Q: The target is a UBC core domain-containing protein from Oikopleura dioica.

Target sequence: MDVAGKRLQKEIQQLKKKPLDLIWAEPDPKNIKEWHYCFEGPKDTPYEGGFYHGLLKFPAEYPFKPPAIFMYTPNGRYKQNERICTSFSDFHPESWQSTQTISTVLVGLLSFMTEECPNAIGGMQMTKMERKKMAKESGAFNKRNSQFCKLFPYLLERM

Starting minibinder: VRIPREGRTKFERSLLQAIEEQEEVFQEEYGGGDRNSPDVRFFLAFLAHHRRVLARLLRRRARR

Modelled complex:
């Protein structure tokens, strides 16, 4: 098992020991370098009640190079199916630190998602009403994805 | 940012967990180090961002 795989195995155990609130992450059982994540929209945000499925793709050089980050679920903040690289540039490759973990990356992604940033490259400027509508529809969207259902069966009853 | 244990929202708990995790890393790997180095600047920016989000959440609760 390479350096990236050994580090990711350690992070699996750390997430089991200290699980995050509002955030779930599961490796693809066929490829530990592909992790799926799911956010629950925080209370008092346009995302409340929503569940947002995305992907982390870890390079062979992880943790010395950052993962690629994607969002699948329509959300009105991050573009779907495109690499996320907007004002989230604090996680830009030149600023990446090998001490970052899946936990800190995902908390950073969720915290940035909740910020109002109207001119962010790679982001969207949908209204709060449109984002709330997408939150209500997110569960049905995720349930149509068989990989989501296989990886996050414990979330299906909540959406 | 200091948040009372009681009454914490789920979002506040996750933010605090990420802050605490990175504070431990900062102490172990960069304690007493050059504050202008890229590594230290990244940790300070990470902490500042998440502390700012927490402070905003706390101010919103206090205004209610």

A: All structures and outcomes here are computed predictions, with nothing measured experimentally.

Q: In the binder's first helix, K10 rests against target D21 and L22, near the like-charged R158. Is K10E predicted to bind more strongly or more weakly than the starting design?

A: More weakly, and the model cannot place it reliably. Lysine's positive charge may suit the acidic D21, which glutamate would repel.

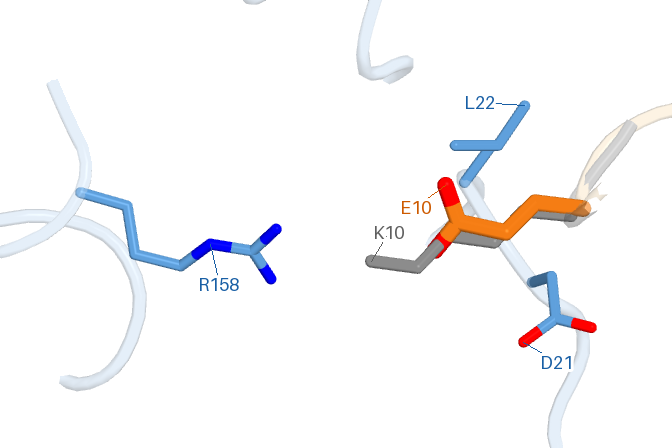
K10E near target D21, L22 and R158, with the old side chain gray, the new one orange and target residues blue. Throughout, dashed lines are the polar contacts of just the one model drawn; the discussion ignores those that don't recur across predictions.

Q: Say whether K10Y, at that same site, raises predicted binding.

A: It doesn't; it lowers it sharply, again leaving the placement uncertain. A bulky, neutral ring apparently cannot replace the flexible, positive lysine.

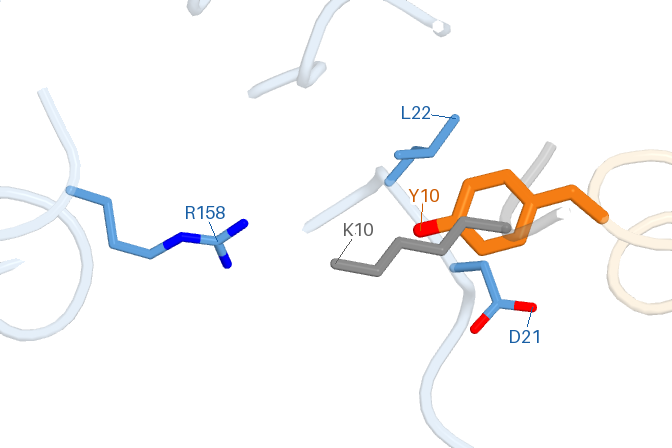
K10Y near target D21, L22 and R158.

Q: In the second helix, D39 touches and hydrogen-bonds to target Q97. Does D39E sacrifice predicted binding strength?

A: No, strength improves greatly, making this the current lead. E39 touches Q97 without the hydrogen bond, while binder Y30 gains one to target T99 and the binder's F42 and F43 find new partners. The extra carbon may let this whole region settle better.

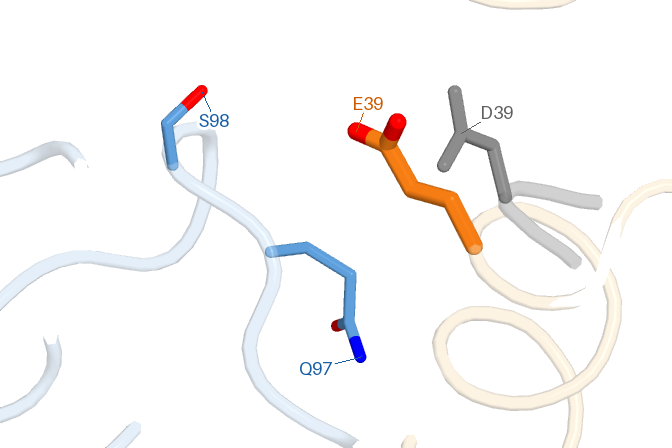
D39E beside target Q97 and S98.

Q: E39 now lies against target Q97. Should E39S be considered a gain-of-binding variant?

A: No, it is predicted to lose a great deal of binding. Serine hardly reaches Q97, and binder Y30 loses its hydrogen bond, suggesting that length matters here.

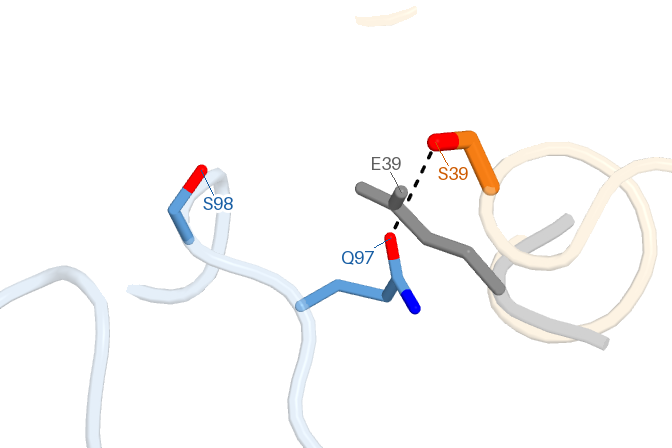
E39S beside target Q97 and S98.

Q: S14, in the first helix, hydrogen-bonds to the backbone of target D21. Is S14F a stronger or weaker binder than the current lead?

A: Much weaker, by prediction. The ring meets target D21, L22, I23, V107 and L110, but the binder shifts and its F11 loses contact with target L110 and S111. The site probably lacks room for a ring, which also cannot replace the hydroxyl's bond.

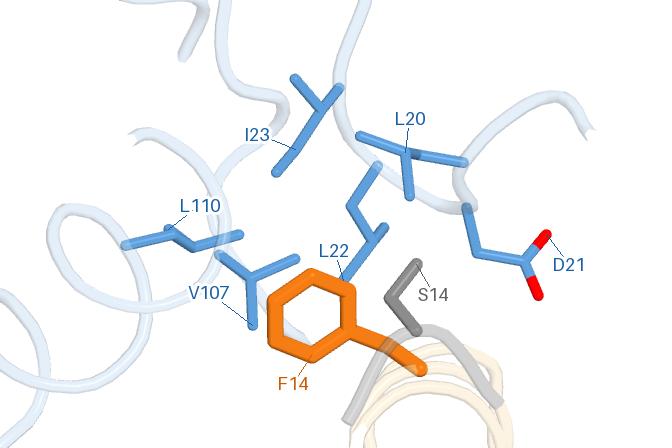
S14F among target D21, L22, I23, V107 and L110.

Q: H49, in the second helix, hydrogen-bonds to target S111 and leans on it and F112. Say whether H49R raises predicted binding.

A: It doesn't; binding falls steeply. Arginine keeps F112 and forms a salt bridge with target E115, but lets go of S111. An exposed charge pair may be poor compensation for histidine's compact polar fit.

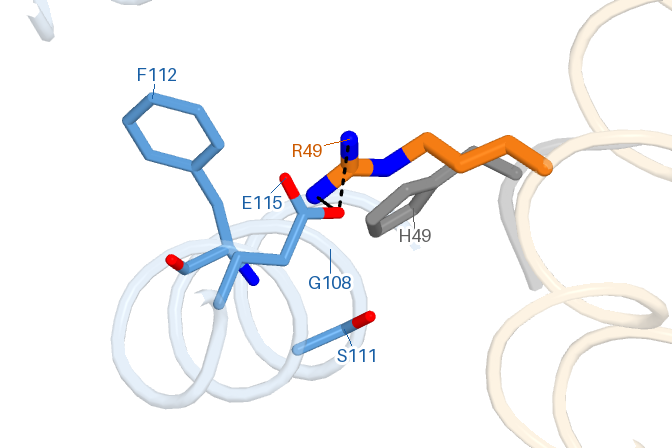
H49R near target S111, F112 and E115.

Q: F46, in the second helix, nestles against target F88, Q100, T104 and G108. Does F46L sacrifice binding strength?

A: Yes, the predicted loss is large. Leucine touches only target F88 and F112. A broad, flat ring likely covers this patch better, especially over a glycine.

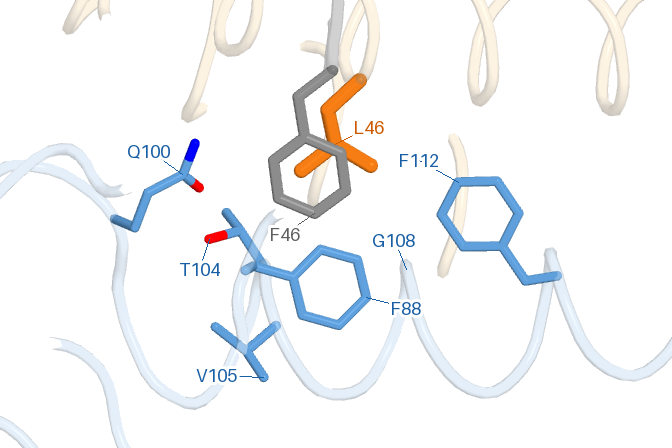
F46L among target F88, Q100, T104, G108 and F112.

Q: Back at S14, with its bond to the target D21 backbone, should S14D be considered a gain-of-binding variant?

A: No, predicted binding drops heavily, and no dependable binding arrangement emerges. Aspartate cannot donate a hydrogen bond as serine does, and its charge may repel D21.

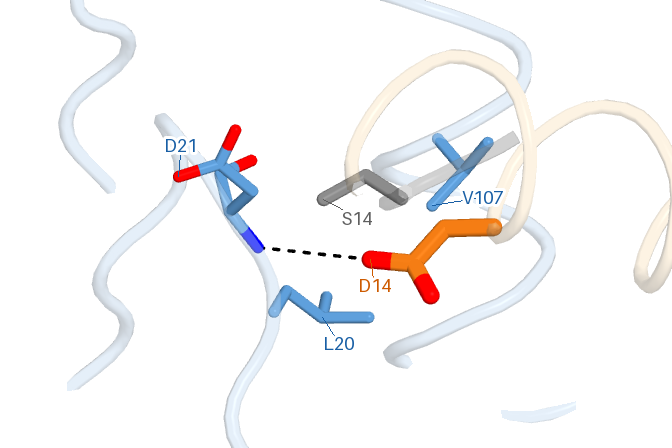
S14D near target L20, D21 and V107.

Q: F42, in the second helix, sits against target E94 and S95. Is F42Y expected to be stronger or weaker than the current lead?

A: Far weaker. Tyrosine instead touches target F91, Q97 and Q100, hydrogen-bonding to Q100, while binder E29 and Y30 lose their contacts with target T99. The added polar group may draw the ring out of its favored position.

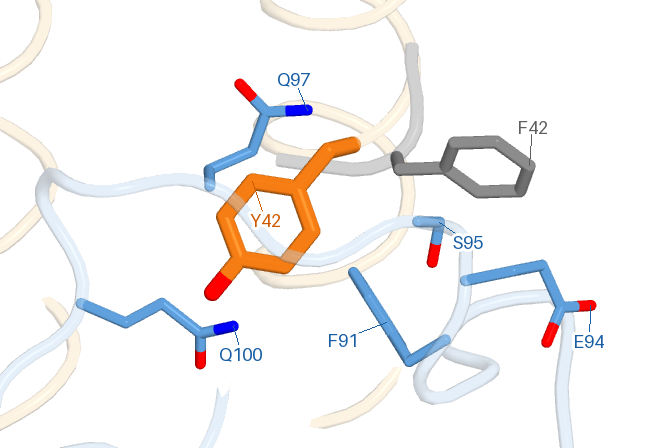
F42Y near target F91, E94, S95, Q97 and Q100.

Q: Say whether F46V, replacing the ring against target F88, Q100, T104 and G108, raises predicted binding.

A: It doesn't; it lowers it greatly. Valine merely grazes Q100. It is probably too short to fill the space, and its branched shape is less suited to a helix.

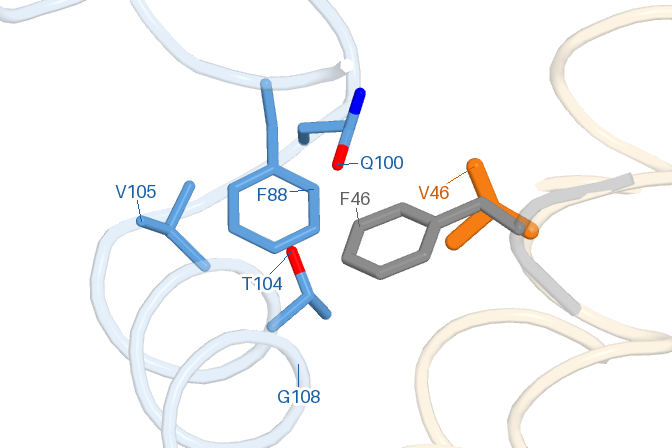
F46V near target F88, Q100, T104 and G108.

Q: Q22, in the first helix, hydrogen-bonds to target Q100 and touches T104. Does Q22M sacrifice predicted binding strength?

A: Yes, strength is sacrificed. Methionine touches both residues but makes no hydrogen bond. Similar length seems insufficient without the amide.

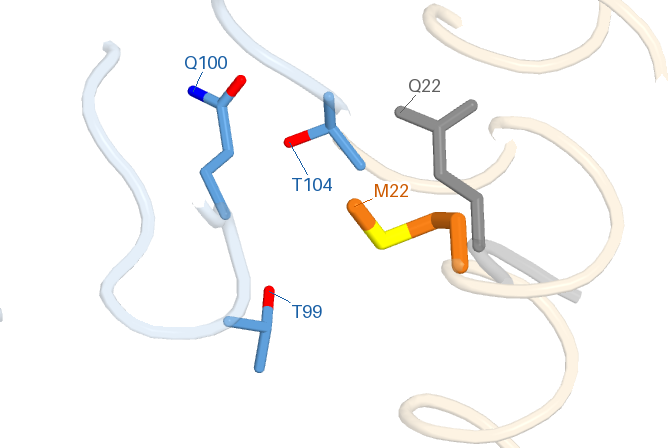
Q22M beside target T99, Q100 and T104.

Q: A18, in the first helix, contacts target V107. Should A18V count as a predicted gain-of-binding variant?

A: No, it loses much of its binding. Valine adds contacts with target S103 and T104, but binder E21 comes away from target T101 and T104. The extra bulk may wedge the helix outward.

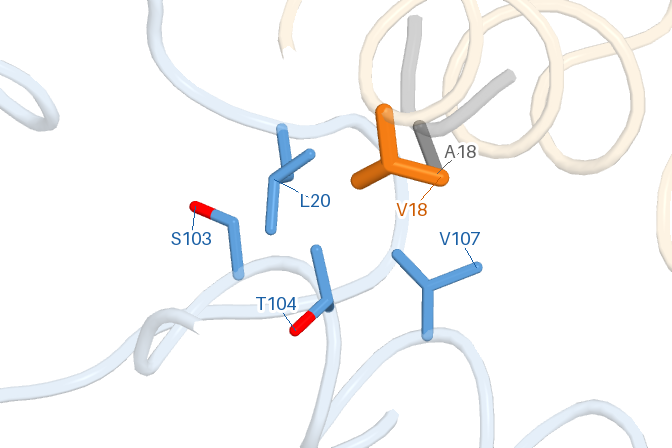
A18V against target S103, T104 and V107.

Q: Returning to H49, which touches target S111 and F112, is H49L stronger or weaker than the current lead?

A: Much weaker in the prediction. Leucine only brushes target E115. Like arginine, it gives up the S111 hydrogen bond, strengthening the case that this bond matters.

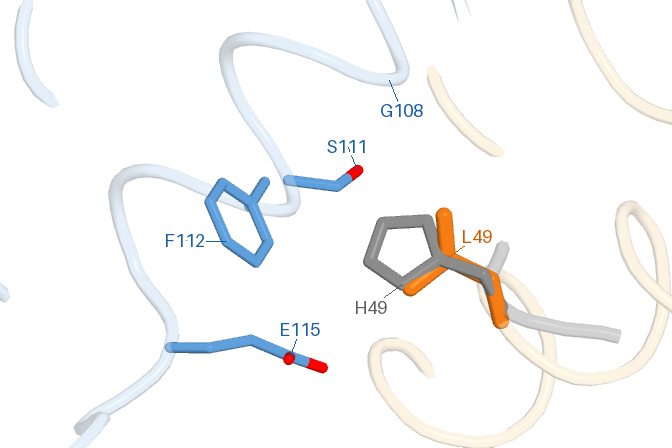
H49L near target S111, F112 and E115.

Q: E21, in the first helix, hydrogen-bonds to target T101 and touches T104. Say whether E21D raises predicted binding.

A: It doesn't; it lowers it substantially. Aspartate trades both threonines for a salt bridge with target K18. The charge is unchanged, so reach is the likely issue.

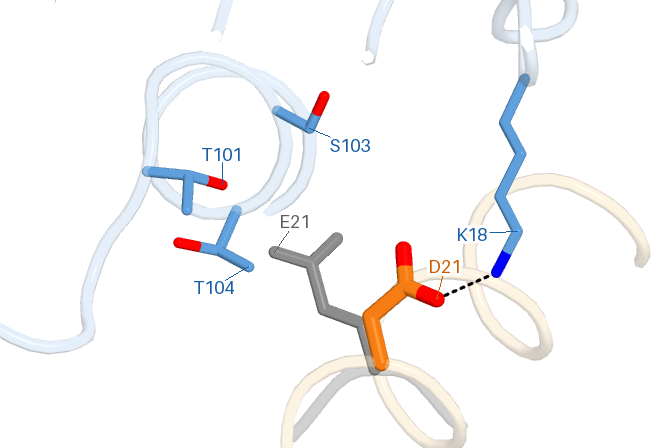
E21D near target K18, T101 and T104.

Q: Does F46Y, adding a hydroxyl to the ring beside target F88, Q100, T104 and G108, sacrifice binding strength?

A: Yes, predicted strength falls, though less than with leucine or valine. Tyrosine keeps Q100 and T104 and hydrogen-bonds to the T104 backbone, but loses F88 and G108. Keeping a ring seems to help, while the hydroxyl may displace it.

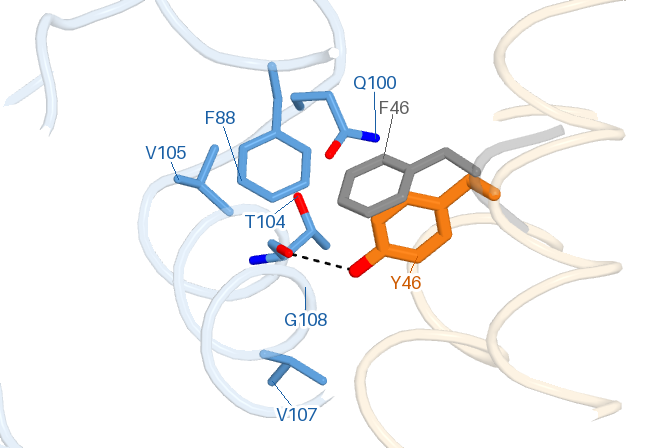
F46Y among target F88, Q100, T104 and G108.

Q: F11, in the first helix, is surrounded by target L22, P42, L110, S111 and T114. Should F11V be considered a gain-of-binding variant?

A: No, it suffers a large predicted loss, and the model cannot settle on where it sits. Valine probably leaves this largely hydrophobic pocket underfilled, removing an anchor.

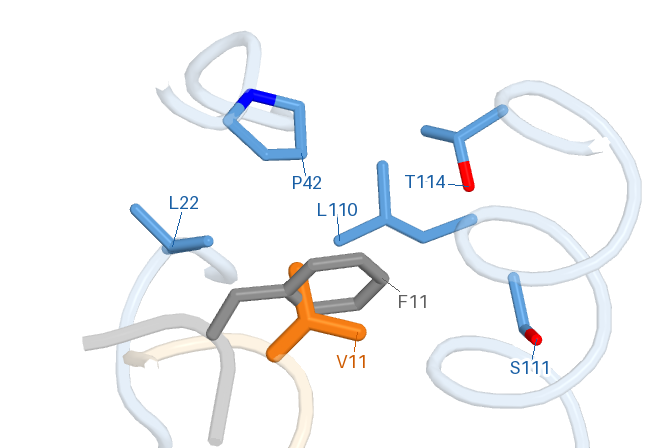
F11V among target L22, P42, L110, S111 and T114.

Q: Is F42K, replacing the ring on target E94 and S95, predicted to be stronger or weaker than the current lead?

A: Far weaker. Lysine hydrogen-bonds to the backbones of target E94 and W96, and the residue also engages Q97. As with tyrosine, binder E29 and Y30 lose target T99, so new polar bonds may come at the expense of the surrounding fit.

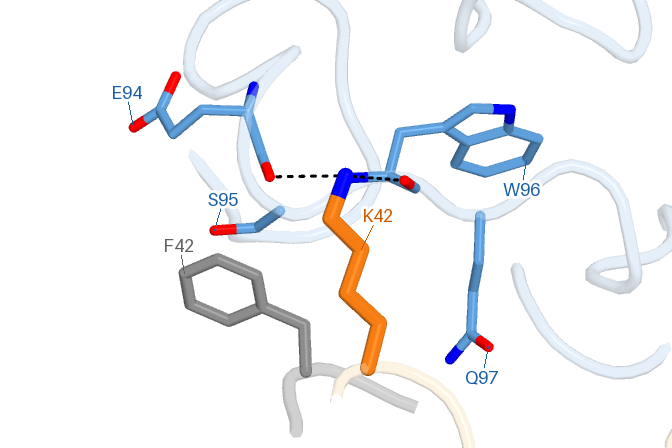
F42K near target E94, S95, W96 and Q97.

Q: R60, late in the second helix, hydrogen-bonds to the backbone of target D44. Say whether R60K raises predicted binding.

A: It does, and the variant becomes the current lead. Lysine makes only faint contact with D44, and binder F46 loses target T104. These contacts do not explain the improvement.

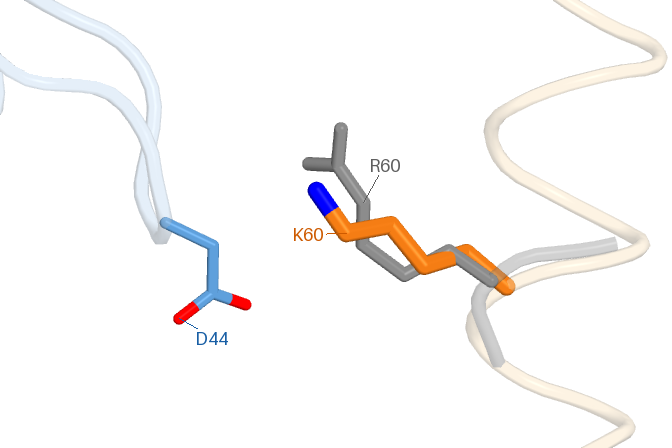
R60K near target D44.

Q: R35, in the loop between the binder's helices, has no lasting contact with the target. Does R35P sacrifice predicted binding strength?

A: Yes, by a wide margin. Proline makes no lasting contact either, yet binder Q22 loses its bond to target Q100, and binder E29 and Y30 leave target T99. Proline's rigid backbone may alter how the loop positions the helices.

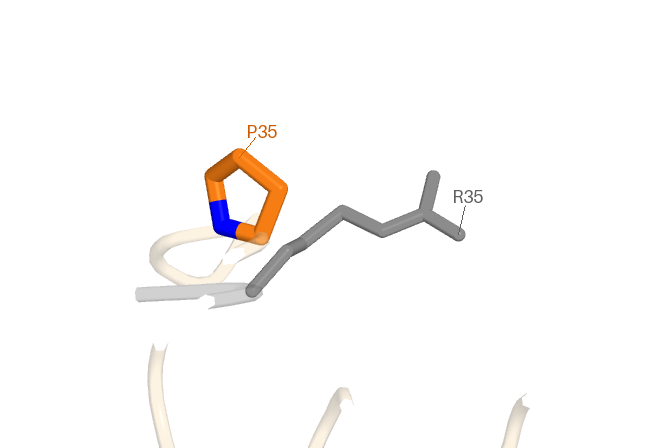
R35P, with no target residue close enough to be drawn.

Q: Which design is best overall?

A: The one carrying D39E and R60K. It is predicted to bind far better than the start, and its interface is modelled with confidence.

Final sequence: VRIPREGRTKFERSLLQAIEEQEEVFQEEYGGGDRNSPEVRFFLAFLAHHRRVLARLLRKRARR

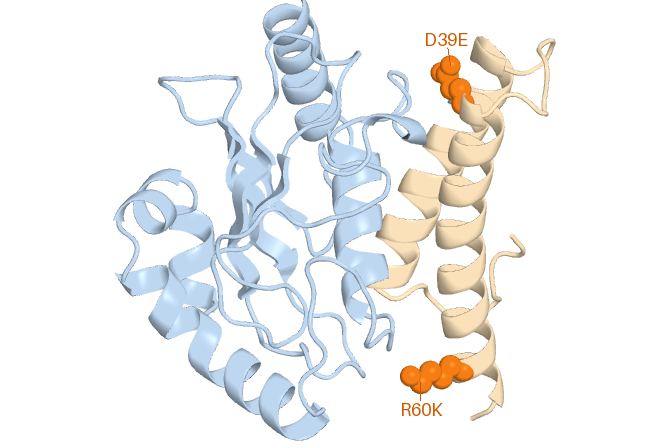
The final complex, with the target pale blue, the binder pale orange and the side chains changed from the start as orange spheres.

Q: What does this target want from a binder?

A: The predictions favor phenylalanine at three binder positions: F11 in the pocket around target L22 and L110, F46 against target F88, Q100 and G108, and F42 on target E94 and S95. Where the first helix approaches closely, they favor small residues, with S14 bonding to the target D21 backbone and A18 against target V107.

Polar side chains appear to need the right reach and bonding groups: binder E21 for target T101, Q22 for target Q100, E39 for target Q97 and H49 for target S111. Lysine is preferred at binder position 10, beside target D21, and over arginine at position 60.

The predictions argue against shrinking the rings or making them polar, crowding the small positions, putting acids beside target D21, and placing proline at binder position 35. Several variants add a hydrogen bond or salt bridge and still fare worse, so a new contact is best weighed against those it displaces.